# Tuning a minibinder against bacterial HU

The starting design was an 88-residue minibinder modelled against HU, a bacterial DNA-binding protein.

Target sequence: MTKKDLIAHVADNASITKKEAGIAVDAVLDGIKRSLKKGDKVSLVGFGTFSVKHRKKRTGVNPSTKRKMEYPAKKVPHFKPGKGLKDSVL

Starting sequence: MSKAILKIANKYAKKVKNKEVAAIIITLAKLAALMDAKFFKIVMKEMVKHAEKKGFKDPKDLKILKEAGDAIHKQLEKEQKEAKKHHQ

Backbone model:
Amino acid sequence: MTKKDLIAHVADNASITKKEAGIAVDAVLDGIKRSLKKGDKVSLVGFGTFSVKHRKKRTGVNPSTKRKMEYPAKKVPHFKPGKGLKDSVL
Amino acid sequence: MSKAILKIANKYAKKVKNKEVAAIIITLAKLAALMDAKFFKIVMKEMVKHAEKKGFKDPKDLKILKEAGDAIHKQLEKEQKEAKKHHQ
């Protein structure tokens, strides 16, 4: 399923045009991006929660080279599925 | 969906000339049922931007769309704040 297919699905189920559905889909996706950029969580009822995880700077040993390695601090997007979504795949 | 939010959306949808903008206002009300007020405010602003890009540029209709979004947002904030008080 592509973004185009998702837009068509929304248009059919909401009885709106693909143009209107495209506006709504794009706005939701961009809203998630902007919220995460601010460090905010996005909780979608019955679906799950988008958030940002912070990976701390770490030092470890590469077992292959036996050299010390530094893993820089990093922000990564994260999605935690809610119960409704988990149940839908059982 | 809140009856109050739907009533607000219908009020503003009747004010616009373009039926597609009216449908966008109703879509905002439907989205409000799915998200917290903080996220809704961000999504509402993005919807206005995307509506303009798709050719919905009539200044009167855009003003009404923005006003509808703001009114729905304020009502959603009120309802979510009241819901928290009842569960505390």
């Amino acid at each position: 399923m592509t973004k185009k297919d998702l837009i068509a699905h929304v248009a059919d189920n909401a009885s709106i045009t693909k143009k209107e559905a495209g506006i709504a889909v794009d706005a939701v996706l961009d809203g998630i991006k902007r919220s995460l950029k601010k460090g905010d969580k996005v909780s979608l009822v019955g679906f799950g929660t988008f958030s940002v995880k912070h990976r701390k700077k770490r030092t470890g040993v590469n077992p292959s080279t036996k050299r010390k390695m530094e893993y820089p601090a990093k922000k990564v997007p994260h999605f935690k599925p809610g119960k409704g979504l988990k149940d839908s795949v059982l | 969906m809140s009856k109050a939010i739907l009533k607000i959306a219908n009020k503003y949808a009747k004010k616009v000339k373009n039926k597609e903008v009216a449908a966008i206002i109703i879509t905002l009300a439907k989205l409000a049922a799915l998200m917290d007020a903080k996220f809704f405010k961000i999504v509402m602003k993005e919807m206005v931007k995307h509506a303009e890009k798709k050719g919905f540029k009539d200044p009167k209709d855009l003003k009404i769309l923005k006003e509808a979004g703001d009114a729905i947002h304020k009502q959603l904030e009120k309802e979510q704040k009241e819901a928290k008080k009842h569960h505390q």

The binder's third helix lay along a target helix, setting F39, V43 and M47 against a largely nonpolar stretch that included the target's A24, A27, V28 and I32. The target's charged E20, D30, R34 and D40 bordered this patch, and the binder's second helix and loop residue F56 added further contacts. All structures and effects on binding here are a model's predictions, presumably reasonable but not measured.

## Trial 1

With L31V and E46Q, the design was predicted to bind more weakly than the start. Binder L31 had touched target V28, and E46 had formed a salt bridge with target R34. A shorter side chain and a lost charge could undermine both, but the variant could not be placed reliably.

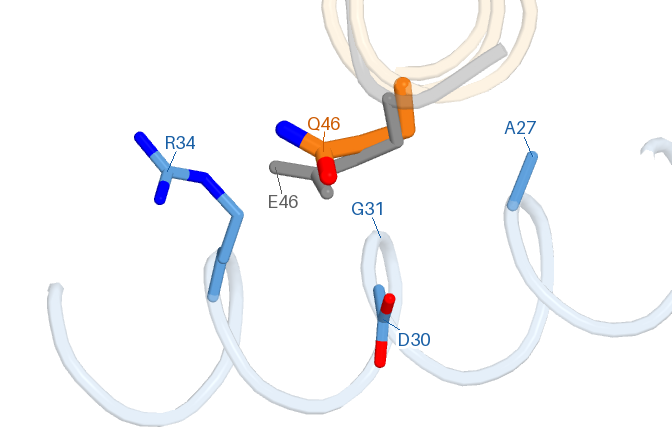
E46Q beside target A27, D30 and R34, with the old side chain gray, the new one orange and target residues blue. Each close-up shows one of several predicted models, with close polar atoms joined by dashes; only those that persist from model to model count as bonds in the text.

## Trial 2

F39V with A51L came out behind in the prediction. The binder's F39 ring had nestled among target G31, I32, V42 and L44, while A51 only grazed target I23. The new binding geometry was uncertain, though valine probably could not fill the ring's space.

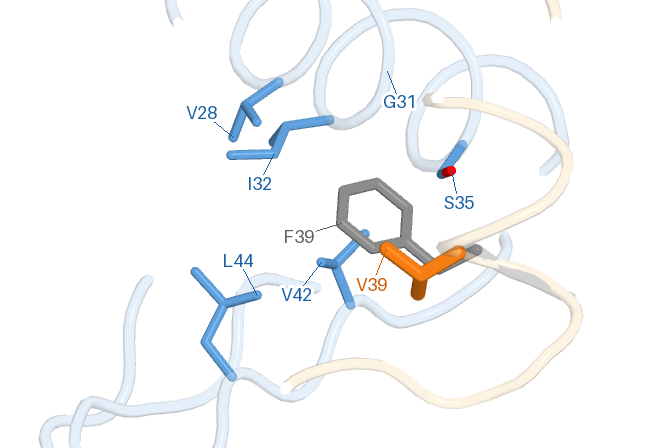
F39V, with the variant overlaid on the earlier design's pose, near target G31, I32, V42 and L44.

## Trial 3

Pairing A23V with F39V was expected to give a far weaker binder, so the start remained the best design so far. Binder A23 had scarcely reached target E20. Again no dependable arrangement emerged, casting suspicion on the shared loss of F39 without isolating it.

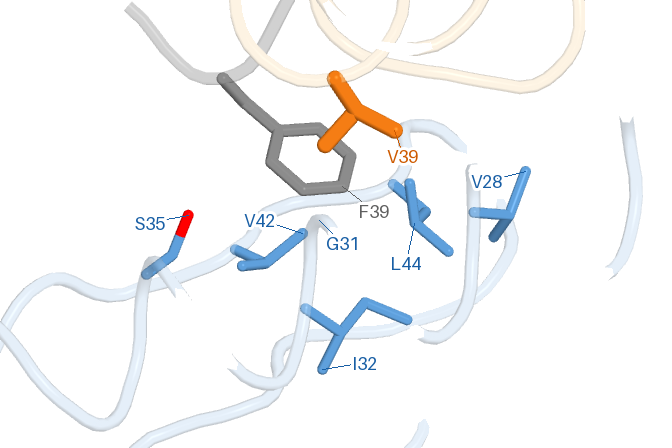
F39V among target G31, I32, V42 and L44.

## Trial 4

A23R and L34F came out far ahead in the prediction, and both were carried forward. Where alanine had fallen short, arginine lay against target I16 and formed a salt bridge with target E20. Binder L34 had skimmed target S43 to V45, whereas F34 made a backbone-to-backbone hydrogen bond with V45, perhaps because the ring shifted the main chain. Either mutation could account for the gain.

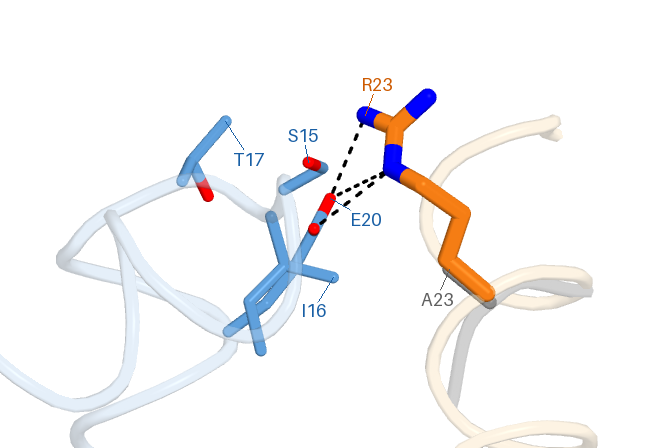
A23R beside target I16 and E20.

## Trial 5

V43W and H50I were predicted to bind far more weakly than the best design so far. Binder V43 had fitted against target A27 and V28, and H50 had hydrogen-bonded to target D30. No trustworthy placement emerged, but tryptophan may have been too bulky, and isoleucine's side chain cannot hydrogen-bond.

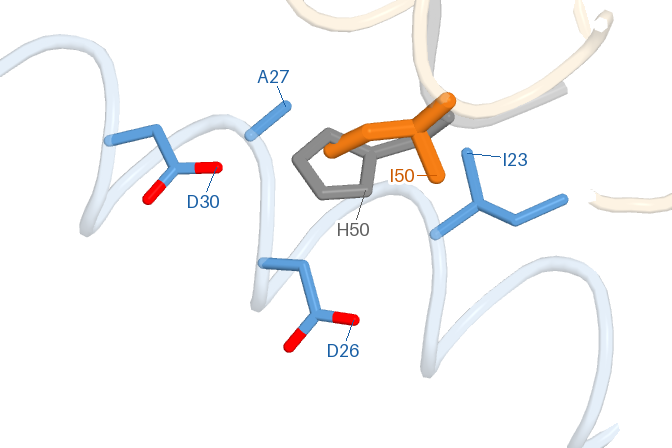
H50I near target I23, D26, A27 and D30.

## Trial 6

The variant carrying F34W and F39W fell far behind in the prediction. Its position on HU was unresolved. Larger rings might have disturbed the backbone bond to target V45 or overfilled the space by target I32 and L44.

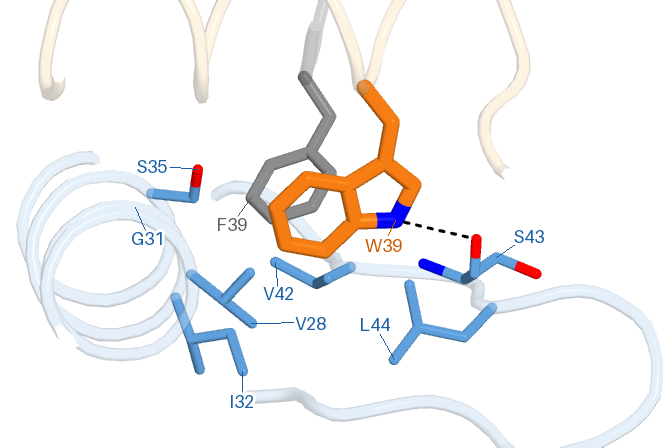
F39W among target G31, I32, V42 and L44.

## Trial 7

R23N plus A51I gave what was expected to be a far weaker binder. N23 still met target I16 and E20, but a neutral hydrogen bond replaced the salt bridge. I51 touched target I23 as alanine had, while binder K54 lost its backbone hydrogen bond with target K19. Either loss may have mattered.

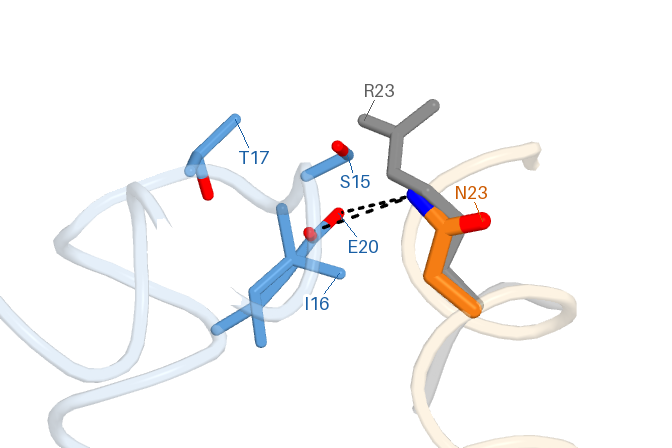
R23N beside target I16 and E20.

## Trial 8

With T27I and K45E, the design was predicted to bind more tightly, and both mutations were kept. Binder T27 had only brushed target I16 and A24, whereas isoleucine settled against I16, a natural nonpolar partner. K45 had lacked a lasting contact, and reversing its charge created a salt bridge with target R34. Both plausibly helped.

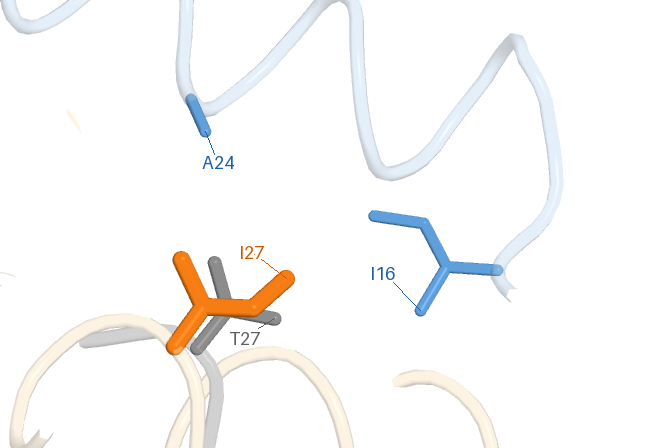
T27I near target I16 and A24.

## Trial 9

K38D and E45Y came out behind in the prediction. Binder K38 had paired with target D40, but aspartate, being negative too, found no stable partner. Y45 leaned on target R34 without glutamate's salt bridge. The lost charge pairing was the likely cost.

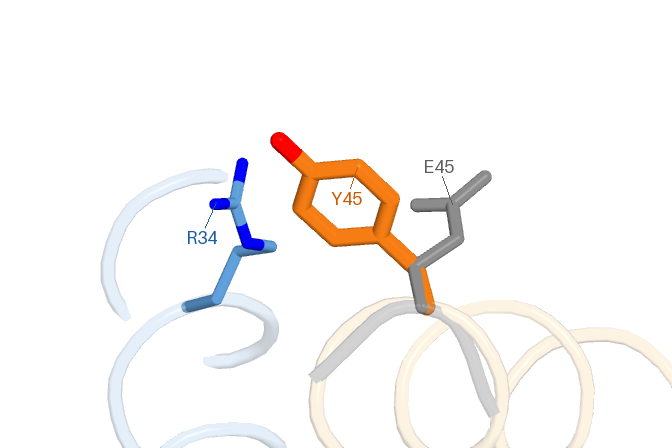
E45Y beside target R34.

## Trial 10

E20N with V43L left predicted binding about the same, and neither was kept. Asparagine stayed against target E20 while removing a like-charge pairing. Leucine preserved valine's contacts with target A27 and V28. Elsewhere, binder M47 reached target I23 and binder L31 left target V28, so small effects may have cancelled.

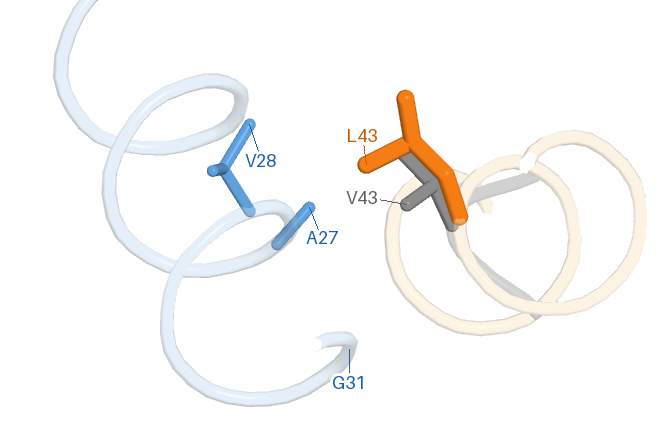
V43L against target A27, V28 and G31.

## Trial 11

E20G and I42D came out roughly level in the prediction and were not adopted. Glycine removed the negative charge facing target E20, along with most of that contact. Binder I42 had rested on target G31 and R34. Aspartate kept R34, hydrogen-bonded to target S35 and paired with target K38. Its nearness to negative target D40, and the loss of binder F34's backbone bond, may have offset those gains.

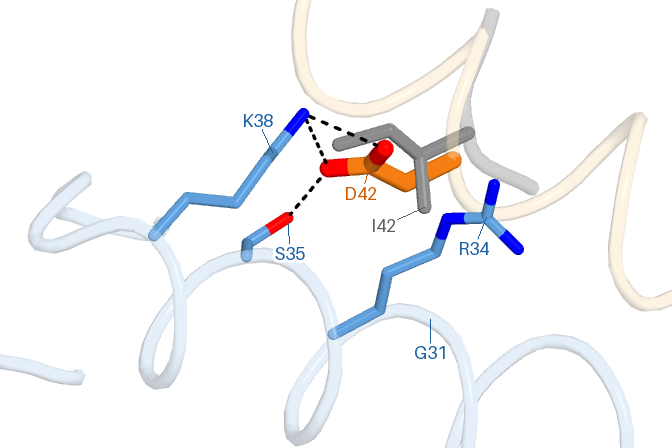
I42D near target G31, R34, S35 and K38.

## Trial 12

Far weaker binding was predicted for V43N with E45K. Asparagine touched target V28 and hydrogen-bonded to its backbone, but gave up target A27 and put a polar group on a nonpolar patch. Lysine forfeited the salt bridge with target R34. Both changes looked unfavorable.

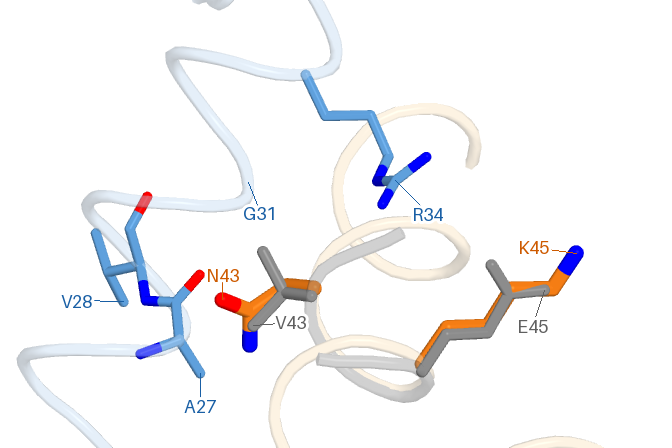
V43N and E45K with target A27, V28, G31 and R34.

## Trial 13

I24R and F34V put the design far behind in the prediction. Binder I24 had lightly touched target E20 and I23, and F34 had supplied the backbone bond to target V45. With no reliable model of the new complex, contacts could not explain the drop.

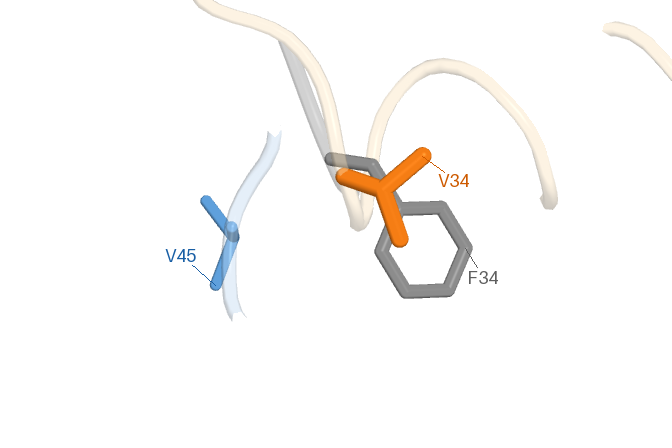
F34V beside target V45.

## Trial 14

The I24K and K38R variant was expected to be a far weaker binder. Arginine retained the charge that binder K38 had offered target D40, but the new contacts were uncertain. As in trial 13, a charge replaced the binder's I24, hinting that this isoleucine might support its fold.

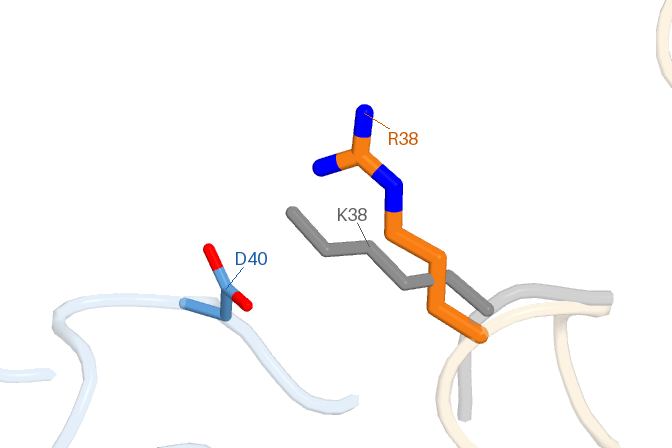
K38R beside target D40.

## Trial 15

I27F with E45I was predicted to bind more weakly. Phenylalanine extended the contact with target I16 to target A14 and A24, and binder R23 and I24 gained contacts nearby. However, I45 could not pair with target R34, and binder L31 left target V28. The extra packing apparently did not compensate.

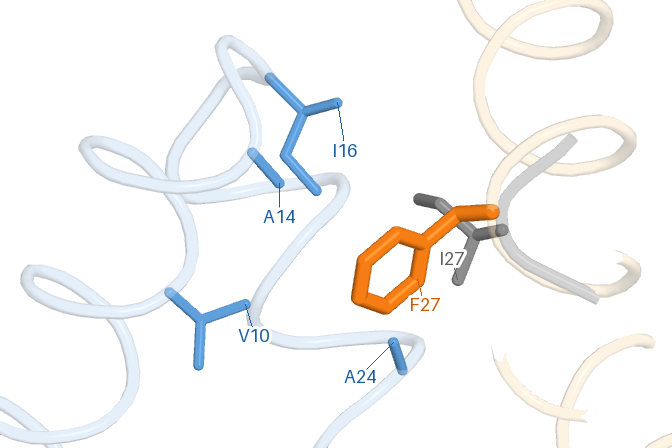
I27F among target V10, A14, I16 and A24.

## Trial 16

E46Q and F56E came out far behind in the prediction. Q46 escaped the like charge of target D30 but lost its salt bridge with target R34, as did binder E45. E56 abandoned the ring's contacts with target K19 and I23, and binder F34's backbone bond disappeared. New salt bridges, from binder E20 to target K19 and binder K54 to target D26, seemed insufficient.

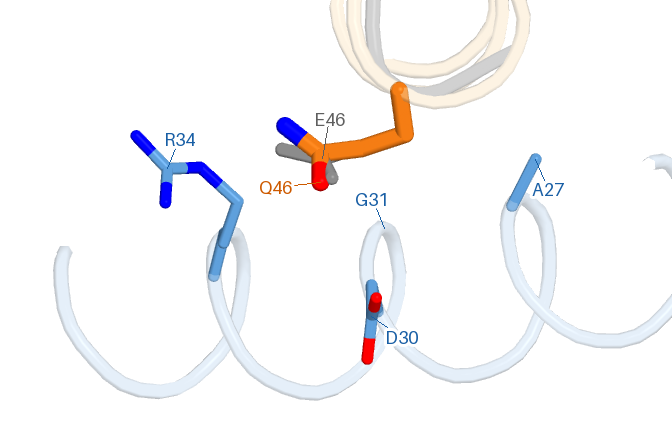
E46Q near target A27, D30 and R34.

## Trial 17

R23Y and E45T were expected to make a far weaker binder. Tyrosine lay against target I16 and E20 without arginine's charge, and threonine lost hold of target R34. As in trials 7 and 9, contact alone appeared a poor substitute for a salt bridge.

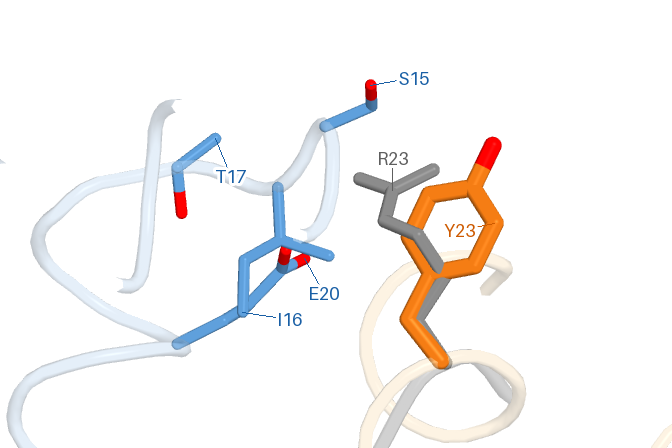
R23Y beside target I16 and E20.

## Trial 18

The prediction placed I24F with F56A far behind. F24 turned a glancing touch on target E20 and I23 into closer packing, but A56 no longer reached target K19 or I23. Binder M47, A51 and K54 also lost contacts, although K54 paired with target D26. Together with trial 16, this suggested that F56 helped seat this end of the binder.

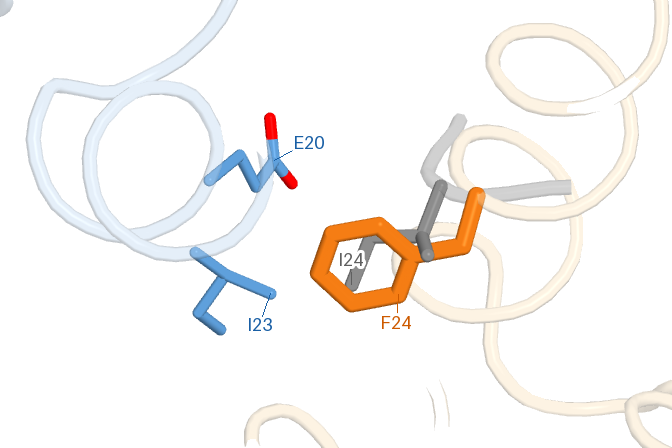
I24F beside target E20 and I23.

## Trial 19

With E20G and H50K, the design was predicted to bind more tightly, and both mutations were kept. Glycine again removed the like charge beside target E20. Lysine exchanged histidine's hydrogen bond with target D30 for a salt bridge, still lying along target D26 and A27. Binder positions 50 and 51 lost target I23, while R23 gained target I16. Better charge matching probably helped, though neither mutation was tested alone.

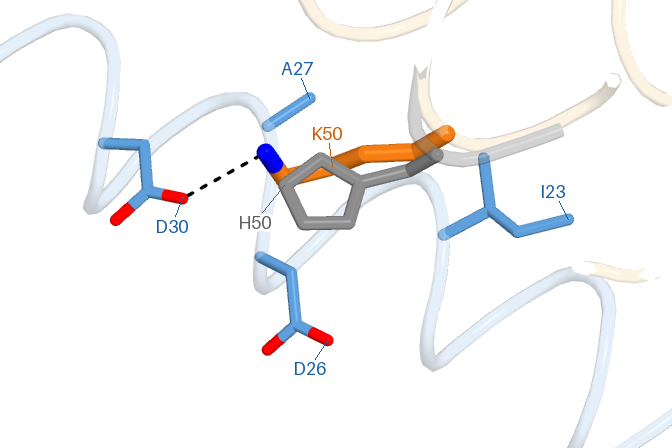
H50K near target I23, D26, A27 and D30.

## The best design overall

The trial 19 design, carrying E20G, A23R, T27I, L34F, K45E and H50K, came out far ahead of the start in the prediction, with a confidently modelled interface.

Final sequence: MSKAILKIANKYAKKVKNKGVARIIIILAKLAAFMDAKFFKIVMEEMVKKAEKKGFKDPKDLKILKEAGDAIHKQLEKEQKEAKKHHQ

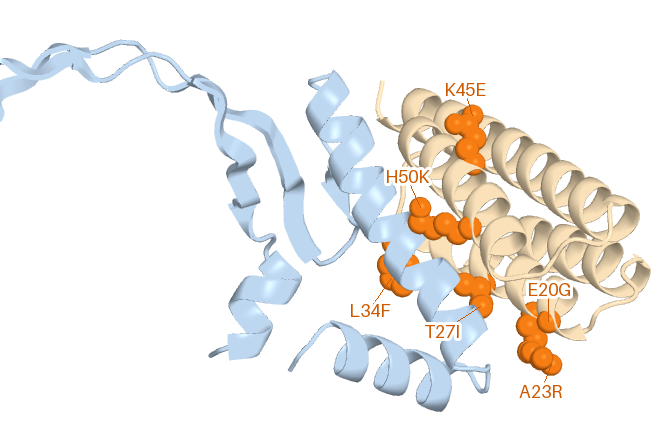
The final complex, with the target pale blue, the binder pale orange and side chains that differ from the start as orange spheres.

## What HU wants from a binder

The predictions favored a closely fitted nonpolar center: binder F39 against target I32, V42 and L44, a modest aliphatic residue such as valine or leucine at 43, and L31 and M47 alongside. Farther out, they favored binder I27 on target I16, F56 on target K19 and I23, and F34 with its backbone bond to target V45.

Around this center they favored complementary charges: binder R23, K38 and K50 facing target E20, D40 and D30 respectively, and binder E45 and E46 facing target R34.

Because mutations came in pairs, lessons about single positions remain inferences. Still, the predictions argued against breaking those salt bridges, shrinking or enlarging the binder's F34 and F39, removing its F56 ring, placing tryptophan or asparagine at 43, or putting a positive charge at 24.